Researcher: How does a binder cover a surface where greasy leucine, phenylalanine and methionine side chains lie among charged and polar ones? This mostly helical site on a DNA-binding transcriptional MerR regulator poses that problem.

The target: MTIGDFARHGRVSVRMLRHYDGLGLLRPAHVDSATGYRYYDARQLWDLNQIVALKDLGFSLDQVGALRAADLSTDQLRGLLTMRRAELEAELADRESRLLEVESRLRALELEDQSAFDIVVKELPAVRLVALTATAATFTPEDIGPVIRPLCAELGDRLSAATVRPTGHLVCFYARVPDRRNSPDDRQADEDEVRIHAAVPADVSPGDELNGLIVVDLPATSAATTIHRGPMSGVLPAWQALARWVDENRRQSGRPSRELYLESPEDESHWVTELQEPLA

The starting minibinder: GKEIVYFNIDNKKLKKQLEDAKSFAEILLKVLKKSPNIKDVRIIIEPSPNGKSIRVRVQIDDKEFEVDDPSQLFKLLKAILEYIKKKKR

Here is the predicted structure of the unmutated complex.
């Protein structure tokens, strides 16, 4: 077969086959004297598979050559694989141990930061919001961020189109998607799903033309609050401080938790966000 | 000569490690058999100093390699193959 067909069947590049030929690892069965084209025998796929397997074990091409010249038995090839498995298992255990240490240090830093949070109980008035919603797969920042940013931009566009004038700051709040425990095929993503609301206060009536925006009324409530300064990627310690405060003061969350965006300039390091945990 | 020297290791907890060390030694000797510029090889398989694992030492002429953990045998094999290549040239 041609070098191109052999490359396709062996799942290697033609460039690599030329390289193997140049190193003497795998020579073509025939080179046409008239054209110079390289032709390989299908039986050489066994040799190619062994070269690829040894290379995938992490040997250099020179080392592959040395190992193949030794003409190892099947049991000895099995031994190489067993040794590589043991190396990989040890590396995985080491990386898991290092990850646990990093997580422990992050938790220790969060505890120090908690002592710096000023937590203030406030009475929040009842408020009428105009909101847009979207769903994120989880509460993690990696899943929330890509959803909330376009959502806030779309909210701004729809407010302009509906001629709705905000009377206050942007508020984001989160709710679980309704529980589906009675479903026989309960999916993890469905249980972890989060409905994100991006909203602003506005003087509107439920019957007004709101360009697809919904009206959400939040009741008056007491809330534990704290100020987070900086990017929202770093907000978790502040939320955790609030959660611990609520627990330590023998209170319960009245939901939903709210993020009030007091200052949101282009430089996210200068953002100021009030976190609000309603108290039941 | 080219030889494997091992101490009697009759600890069932170390049986798998001993099998891995023996497999390493057999492979290495087979490769070194094809290296005529290497005169003397001695592969020593013994209990580690803490008694919890197998130590493998490889003496190639006047160079020595050592690992105390069979999980390092693959890396050791690669290091020896590189050494043989450099000594050949």
């Amino acid at each position: 077969m041609t070098i191109g067909d052999f490359a396709r069947h062996g799942r290697v590049s033609v460039r690599m086959l030329r390289h193997y030929d140049g190193l003497g690892l795998l020579r073509p069965a025939h080179v046409d004297s008239a054209t110079g084209y390289r032709y390989y025998d299908a039986r050489q796929l066994w040799d190619l598979n062994q070269i690829v397997a040894l290379k995938d074990l992490g040997f250099s091409l020179d080392q592959v050559g040395a190992l193949r010249a030794a003409d190892l038995s099947t049991d000895q090839l099995r031994g190489l694989l067993t040794m590589r498995r043991a190396e990989l298992e040890a590396e995985l255990a080491d990386r898991e141990s290092r990850l646990l240490e990093v997580e422990s240090r992050l938790r220790a830093l969060e505890l120090e930061d908690q002592s710096a949070f000023d937590i203030v109980v406030k009475e929040l008035p009842a408020v009428r919001l105009v909101a847009l919603t979207a769903t994120a797969a989880t509460f993690t920042p990696e899943d929330i961020g890509p959803v909330i940013r376009p959502l806030c931009a779309e909210l701004g566009d729809r407010l302009s189109a509906a001629t709705v004038r905000p009377t206050g700051h942007l508020v984001c709040f989160y709710a679980r998607v309704p529980d589906r425990r009675n479903s026989p095929d309960d999916r993890q993503a469905d249980e972890d799903e989060v409905r994100i609301h991006a909203a602003v206060p506005a003087d509107v009536s439920p019957g007004d033309e709101l360009n697809g925006l919904i009206v959400v009324d939040l009741p008056a409530t007491s809330a534990a609050t704290t100020i987070h300064r900086g990017p929202m990627s770093g907000v978790l310690p502040a939320w955790q401080a609030l959660a611990r405060w609520v627990d330590e003061n023998r209170r319960q969350s009245g939901r939903p938790s709210r993020e009030l965006y007091l200052e949101s300039p282009e430089d996210e390091s200068h953002w100021v966000t009030e976190l609000q945990e309603p108290l039941a | 000569g080219k030889e494997i020297v091992y101490f009697n290791i009759d600890n069932k907890k170390l049986k798998k490690q001993l099998e891995d060390a023996k497999s390493f030694a057999e492979i290495l000797l087979k490769v070194l058999k094809k290296s005529p510029n290497i005169k003397d090889v001695r592969i020593i398989i013994e209990p580690s100093p803490n008694g919890k694992s197998i130590r493998v030492r490889v003496q190639i002429d006047d160079k020595e390699f050592e690992v105390d953990d069979p999980s390092q045998l693959f890396k050791l094999l690669k290091a020896i193959l590189e050494y043989i290549k450099k000594k050949k040239r």

Modeller: The binder meets the site with two helices. All structures and binding outcomes here are computed predictions, with nothing measured. Each design is compared with the working design, the best so far.

Researcher: Binder Lys75 grazes target Glu87, while Lys78 rests on target Phe59 and hydrogen-bonds to the Gly58 backbone and, through its own backbone, to Gln63. What is the expected effect of Lys75→Ala/Lys78→Phe in helix 2?

Modeller: It is expected to diminish binding, so the start stays. Ala75 still grazes Glu87, and Phe78 lies against Gly58 and Phe59 without either hydrogen bond. Those losses may matter, but neither swap is isolated.

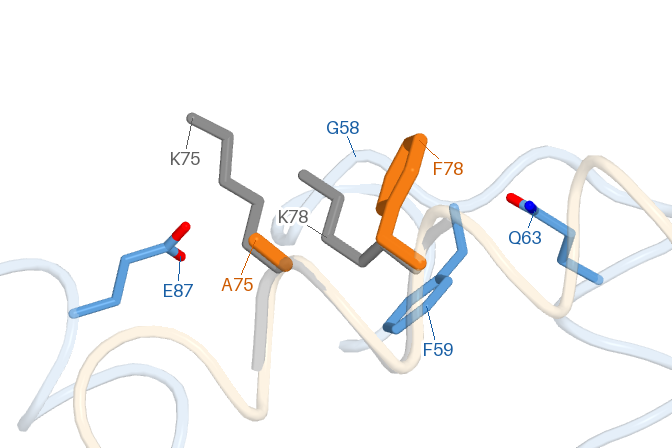
Lys75→Ala/Lys78→Phe, with old side chains gray, new ones orange, and target Gly58, Phe59, Gln63 and Glu87 blue. Only one of the repeated predictions is pictured each time, with dashes for its possible hydrogen bonds; the description keeps to bonds found in a majority of the models.

Researcher: Lys85, in binder helix 2, forms a salt bridge with target Asp62. Will the target be bound less tightly after Lys85→Ile?

Modeller: No, more tightly, by prediction, and this becomes the working design. Ile85 packs against target Asp62 and Gln63. Covering their side-chain carbons may be worth more than a salt bridge that competes with water.

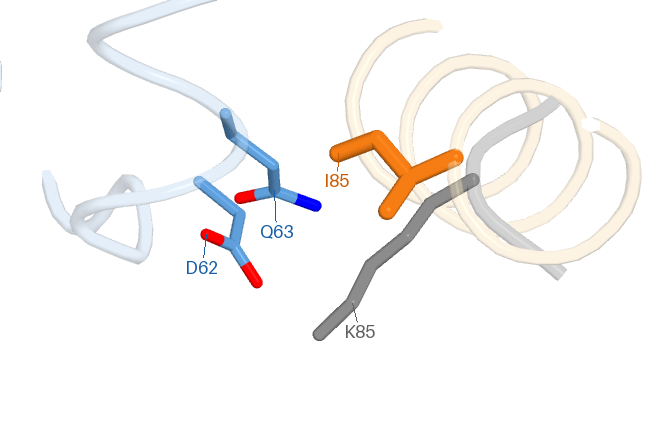
Lys85→Ile beside target Asp62 and Gln63.

Researcher: In binder helix 1, Asp20 brushes target Thr82, and Phe24 sits on target Met83. Is binding up, down or flat after Asp20→Gly/Phe24→Lys?

Modeller: Down, in the prediction. Gly20 has no lasting contact, and Lys24 lies against Thr82 and Met83. Glycine may loosen the helix, or a charge may suit methionine less than a ring does.

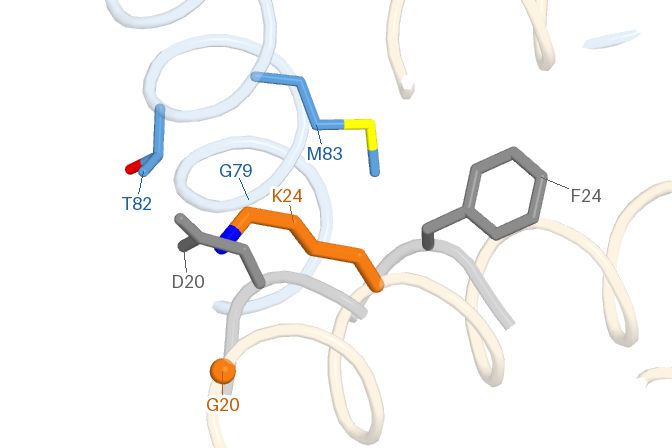
Asp20→Gly/Phe24→Lys near target Gly79, Thr82 and Met83.

Researcher: Binder Lys34, in helix 1, touches target Ala69, and Lys78 meets target Gly58, Phe59 and Gln63. True or false: Lys34→Met/Lys78→Asp would outperform the working design.

Modeller: False, it is predicted to underperform. Met34 only skims target Ala69 and Ala70. Asp78 hydrogen-bonds to Gln63 but loses Gly58 and Phe59, perhaps being too short, though either swap could be responsible.

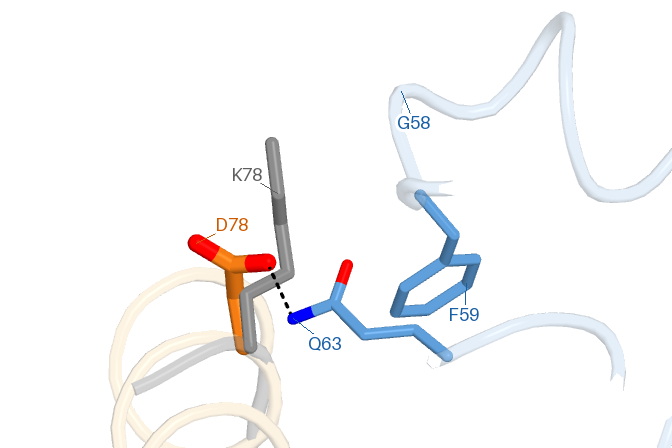
Lys78→Asp with target Gly58, Phe59 and Gln63.

Researcher: Lys52, in a binder loop, has no stable target contact. Should I prioritize Lys52→Arg?

Modeller: No particular reason; predicted binding is about unchanged, and the swap is not kept. Arginine finds no steady partner either.

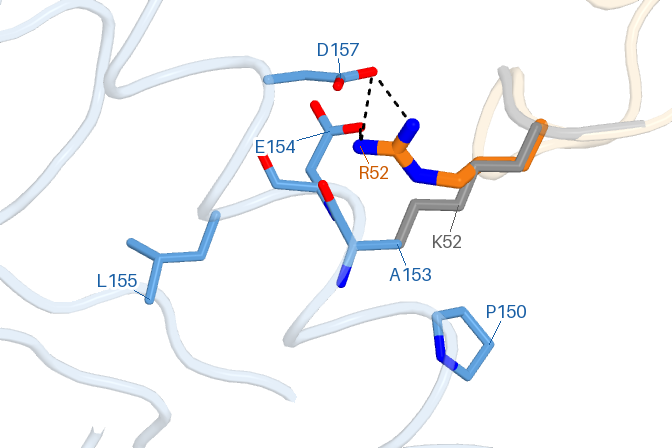
Lys52→Arg with target Pro150, Ala153, Glu154, Leu155 and Asp157.

Researcher: Val31, in binder helix 1, lightly touches target Ala66, Leu67 and Ala70. What should I expect from Val31→Thr?

Modeller: It is expected to have little effect, so valine stays. Thr31 settles against Ala66, and its similar branched shape probably explains the tolerance.

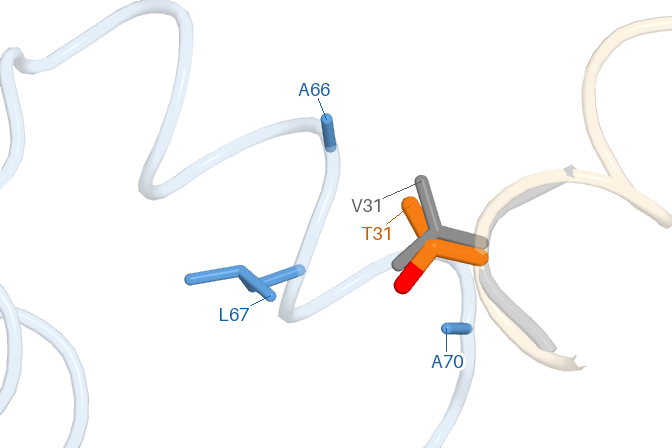
Val31→Thr facing target Ala66, Leu67 and Ala70.

Researcher: Leu81, in binder helix 2, nestles against target Phe59, Gln63 and Leu67. Is the target held less tightly after Leu81→Asn?

Modeller: Yes, less tightly, as modelled. Asn81 touches Gln63 and hydrogen-bonds to its backbone but loses Phe59 and Leu67. The new bond apparently cannot repay the lost hydrophobic contact.

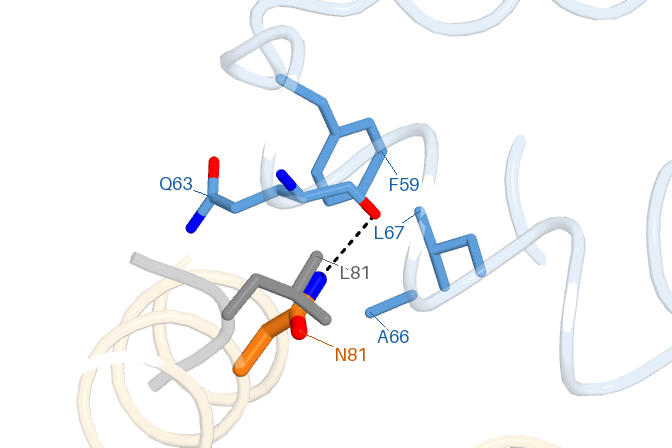
Leu81→Asn among target Phe59, Gln63, Ala66 and Leu67.

Researcher: Tyr6, on the binder's first strand, makes no lasting target contact. Up, down or flat after Tyr6→Ile?

Modeller: Flat, by prediction, so tyrosine stays. Ile6 likewise sits outside the interface.

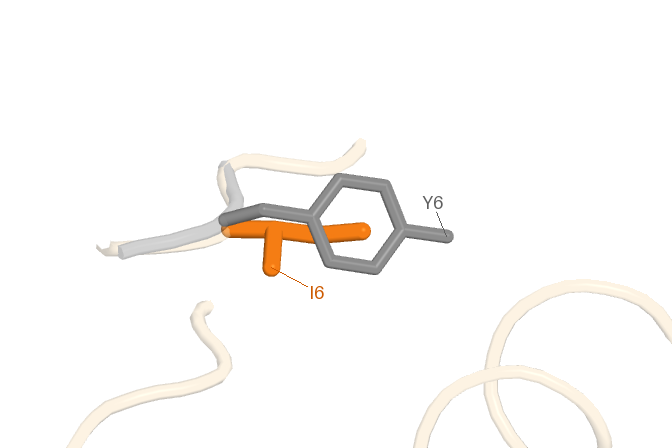
Tyr6→Ile, with no target residue close enough to draw.

Researcher: Binder Val31 skims target Ala66, Leu67 and Ala70, and Lys75 grazes target Glu87. True or false: Val31→Thr/Lys75→Arg would beat the working design.

Modeller: False, the two are predicted to tie, and neither swap is kept. Thr31 again meets Ala66, and Arg75 forms a salt bridge with Glu87. Pairing those charges may barely cover the cost of shedding their water.

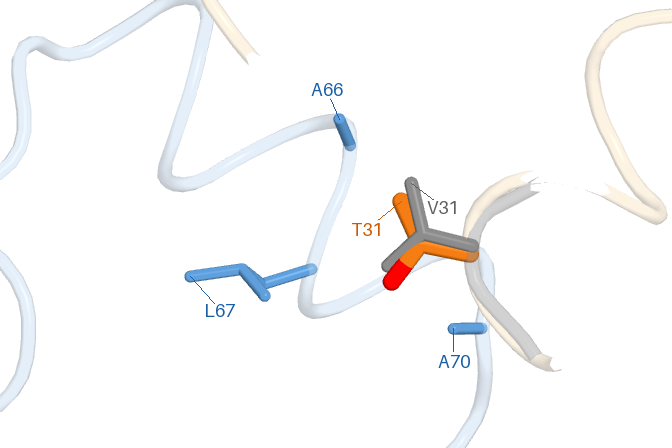
Val31→Thr beside target Ala66, Leu67 and Ala70.

Researcher: Given binder Leu81's contacts with target Phe59, Gln63 and Leu67, does Leu81→Ile deserve priority?

Modeller: Not particularly; computed binding is about the same, so leucine stays. Ile81 loses Phe59 but holds Gln63 and Leu67, suggesting that a similarly sized hydrophobic side chain suffices.

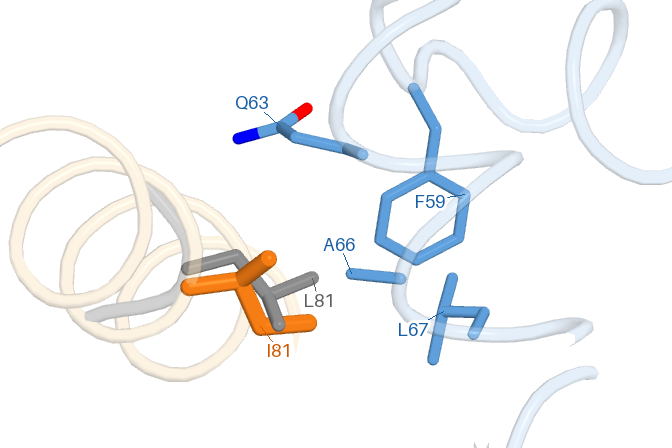
Leu81→Ile among target Phe59, Gln63, Ala66 and Leu67.

Researcher: In binder helix 2, Leu77 brushes target Phe59, Leu80 and Met83, and Glu82 brushes target Gln63. How is Leu77→Tyr/Glu82→Ala expected to affect binding?

Modeller: It is expected to diminish binding greatly. Tyr77 presses on Leu80 and Met83, while Ala82 still brushes Gln63. A bulky ring with a hydroxyl may fit this greasy patch poorly, but losing the glutamate could also contribute.

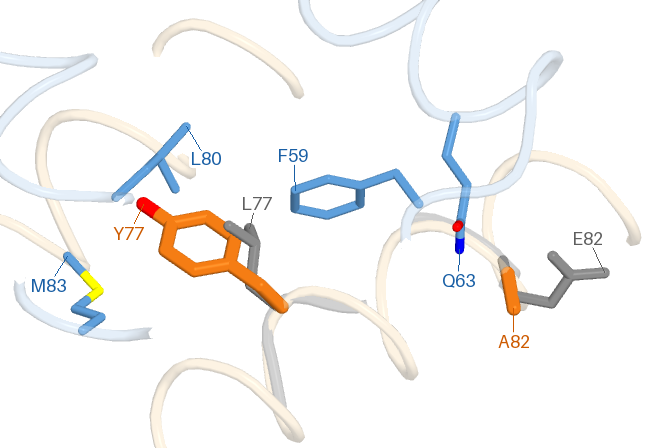
Leu77→Tyr/Glu82→Ala with target Phe59, Gln63, Leu80 and Met83.

Researcher: Val5, on the binder's first strand, has no steady partner on the target. Will binding be looser after Val5→Ile?

Modeller: No, about equally tight in the prediction, so valine stays. Ile5 also lacks a partner. A salt bridge appears elsewhere, between binder Arg89 and target Asp62, without evident benefit.

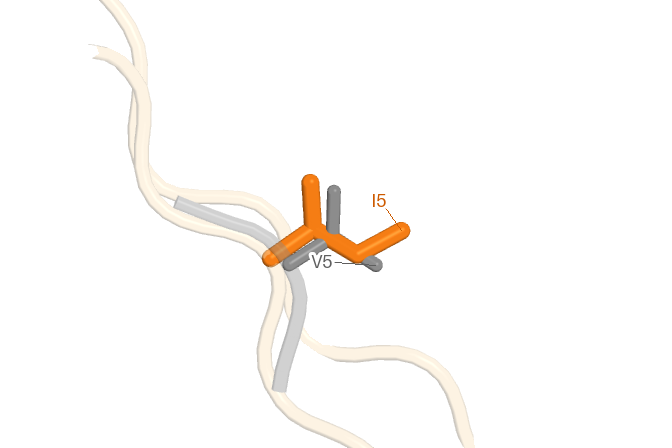
Val5→Ile, with no target residue near enough to show.

Researcher: Phe74, in binder helix 2, contacts target Leu57, Phe59, Met83, Arg84 and Glu87. Up, down or flat after Phe74→Pro?

Modeller: Far down, as computed. Pro74 keeps only Met83 and Glu87, and binder Lys78 loses its bond to target Gly58. Proline probably leaves a gap and may also distort the helix.

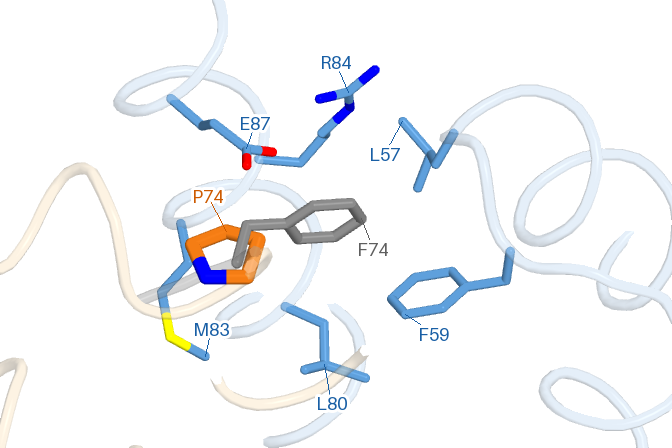
Phe74→Pro with target Leu57, Phe59, Leu80, Met83, Arg84 and Glu87.

Researcher: Binder Asp20 just reaches target Thr82, and Lys52 has no stable contact. True or false: Asp20→Ile/Lys52→Arg would outperform the working design.

Modeller: True, it is predicted to bind better, and both swaps join Ile85 in the working design. Ile20 packs against target Thr82 and Met83, while Arg52 remains unpartnered. Since Lys52→Arg alone makes little difference, the added hydrophobic contact is the likely cause.

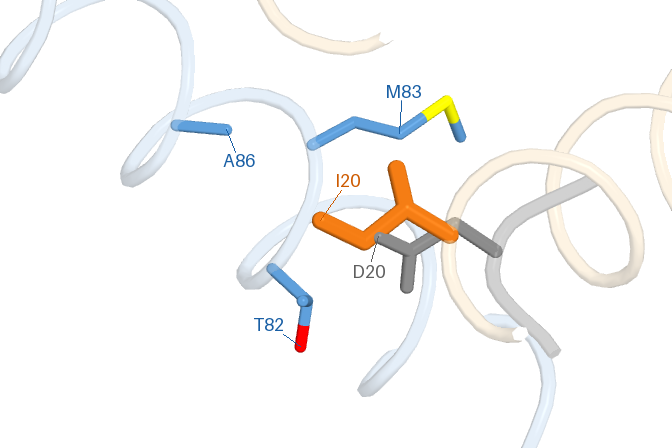
Asp20→Ile beside target Thr82, Met83 and Ala86.

Researcher: Binder Phe74 spans target Leu57, Phe59, Met83, Arg84 and Glu87, and Lys78 meets target Gly58, Phe59 and Gln63. Should I prioritize Phe74→Leu/Lys78→Met?

Modeller: No particular reason; modelled binding holds level, and the pair is not kept. Leu74 retains Phe59, Met83 and Arg84. Met78 lies on Gly58 and Phe59 and keeps the backbone bond to Gln63, so the Gly58 hydrogen bond seems dispensable here.

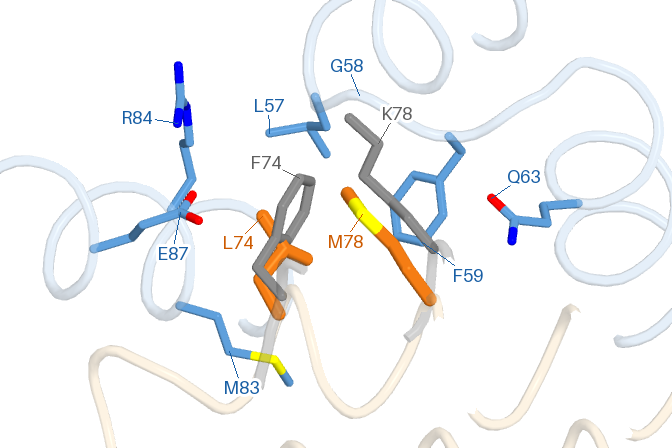
Phe74→Leu/Lys78→Met with target Leu57, Gly58, Phe59, Gln63, Met83, Arg84 and Glu87.

Researcher: Binder Arg52 has no steady contact, and Leu77 now rests on target Phe59. What is the expected effect of Arg52→Lys/Leu77→Met?

Modeller: Essentially none is expected, so the working design stands. Lys52 is unpartnered too, and Met77 keeps Phe59, probably because a flexible hydrophobic chain can stand in for leucine.

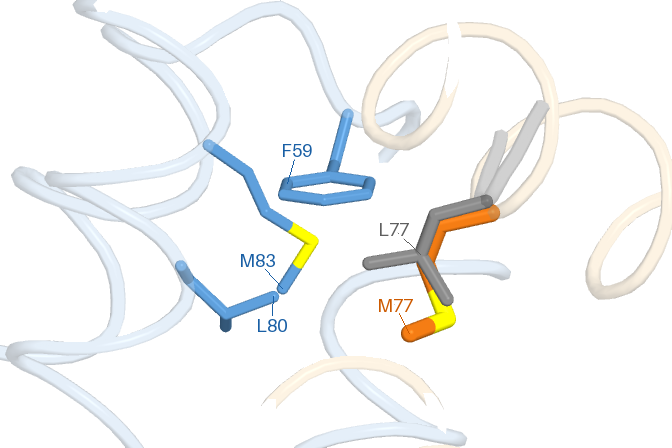
Leu77→Met near target Phe59, Leu80 and Met83.

Researcher: Lys30, in binder helix 1, lies on target Ala70 and Leu72 and hydrogen-bonds to Gln76 and the Asp71 backbone. Binder Leu81 meets target Phe59, Gln63 and Leu67. Will the target be bound less tightly after Lys30→Met/Leu81→Trp?

Modeller: Yes, far less tightly, by prediction. Met30 keeps the packing but loses both hydrogen bonds. Trp81 adds target Ala66, yet binder Ile27, Lys34 and Leu77 lose target Leu72, Ala69 and Phe59, respectively. Tryptophan may wedge the surfaces apart, the lost bonds may matter, or both.

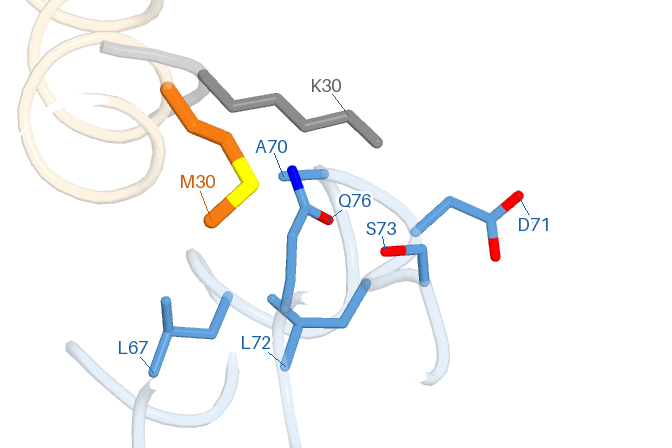
Lys30→Met with target Ala70, Asp71, Leu72 and Gln76.

Researcher: Which design is best overall?

Modeller: The one carrying Asp20→Ile/Lys52→Arg/Lys85→Ile, predicted to bind far better than the start, with a confidently modelled interface.

Its sequence: GKEIVYFNIDNKKLKKQLEIAKSFAEILLKVLKKSPNIKDVRIIIEPSPNGRSIRVRVQIDDKEFEVDDPSQLFKLLKAILEYIIKKKR

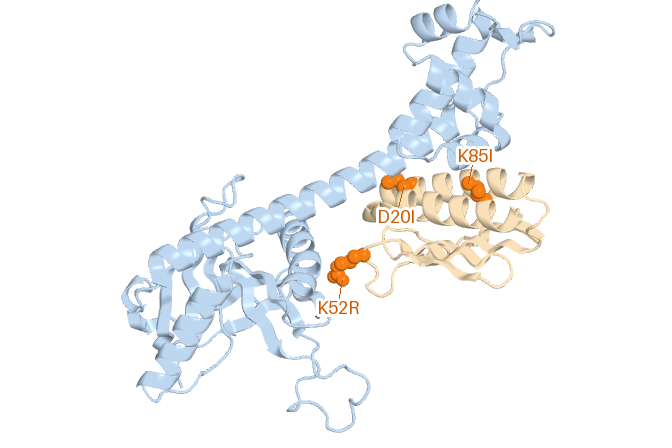
The final complex, with the target pale blue, the binder pale orange and side chains that differ from the start as orange spheres.

Researcher: What does this target want from a binder?

Modeller: The predictions favor a hydrophobic face. Binder Phe24, Ile27, Leu73, Phe74, Leu77 and Leu81 cover the patch around target Phe59, Leu67, Leu80 and Met83, and isoleucines at binder positions 20 and 85 extend that packing. Binder Lys30 and Lys78 supply long chains that both pack and hydrogen-bond along the target's loops. Ile81, Met77 and the Leu74/Met78 pair are tolerated in the binder, while extra salt bridges and swaps away from the interface bring no clear gain.

They disfavor proline at binder position 74 and asparagine at 81. With less certainty, because these swaps come in pairs, they also argue against large rings at 77, 78 or 81, aspartate at 78, glycine at 20, lysine at 24 and removing the hydrogen bonds at 30.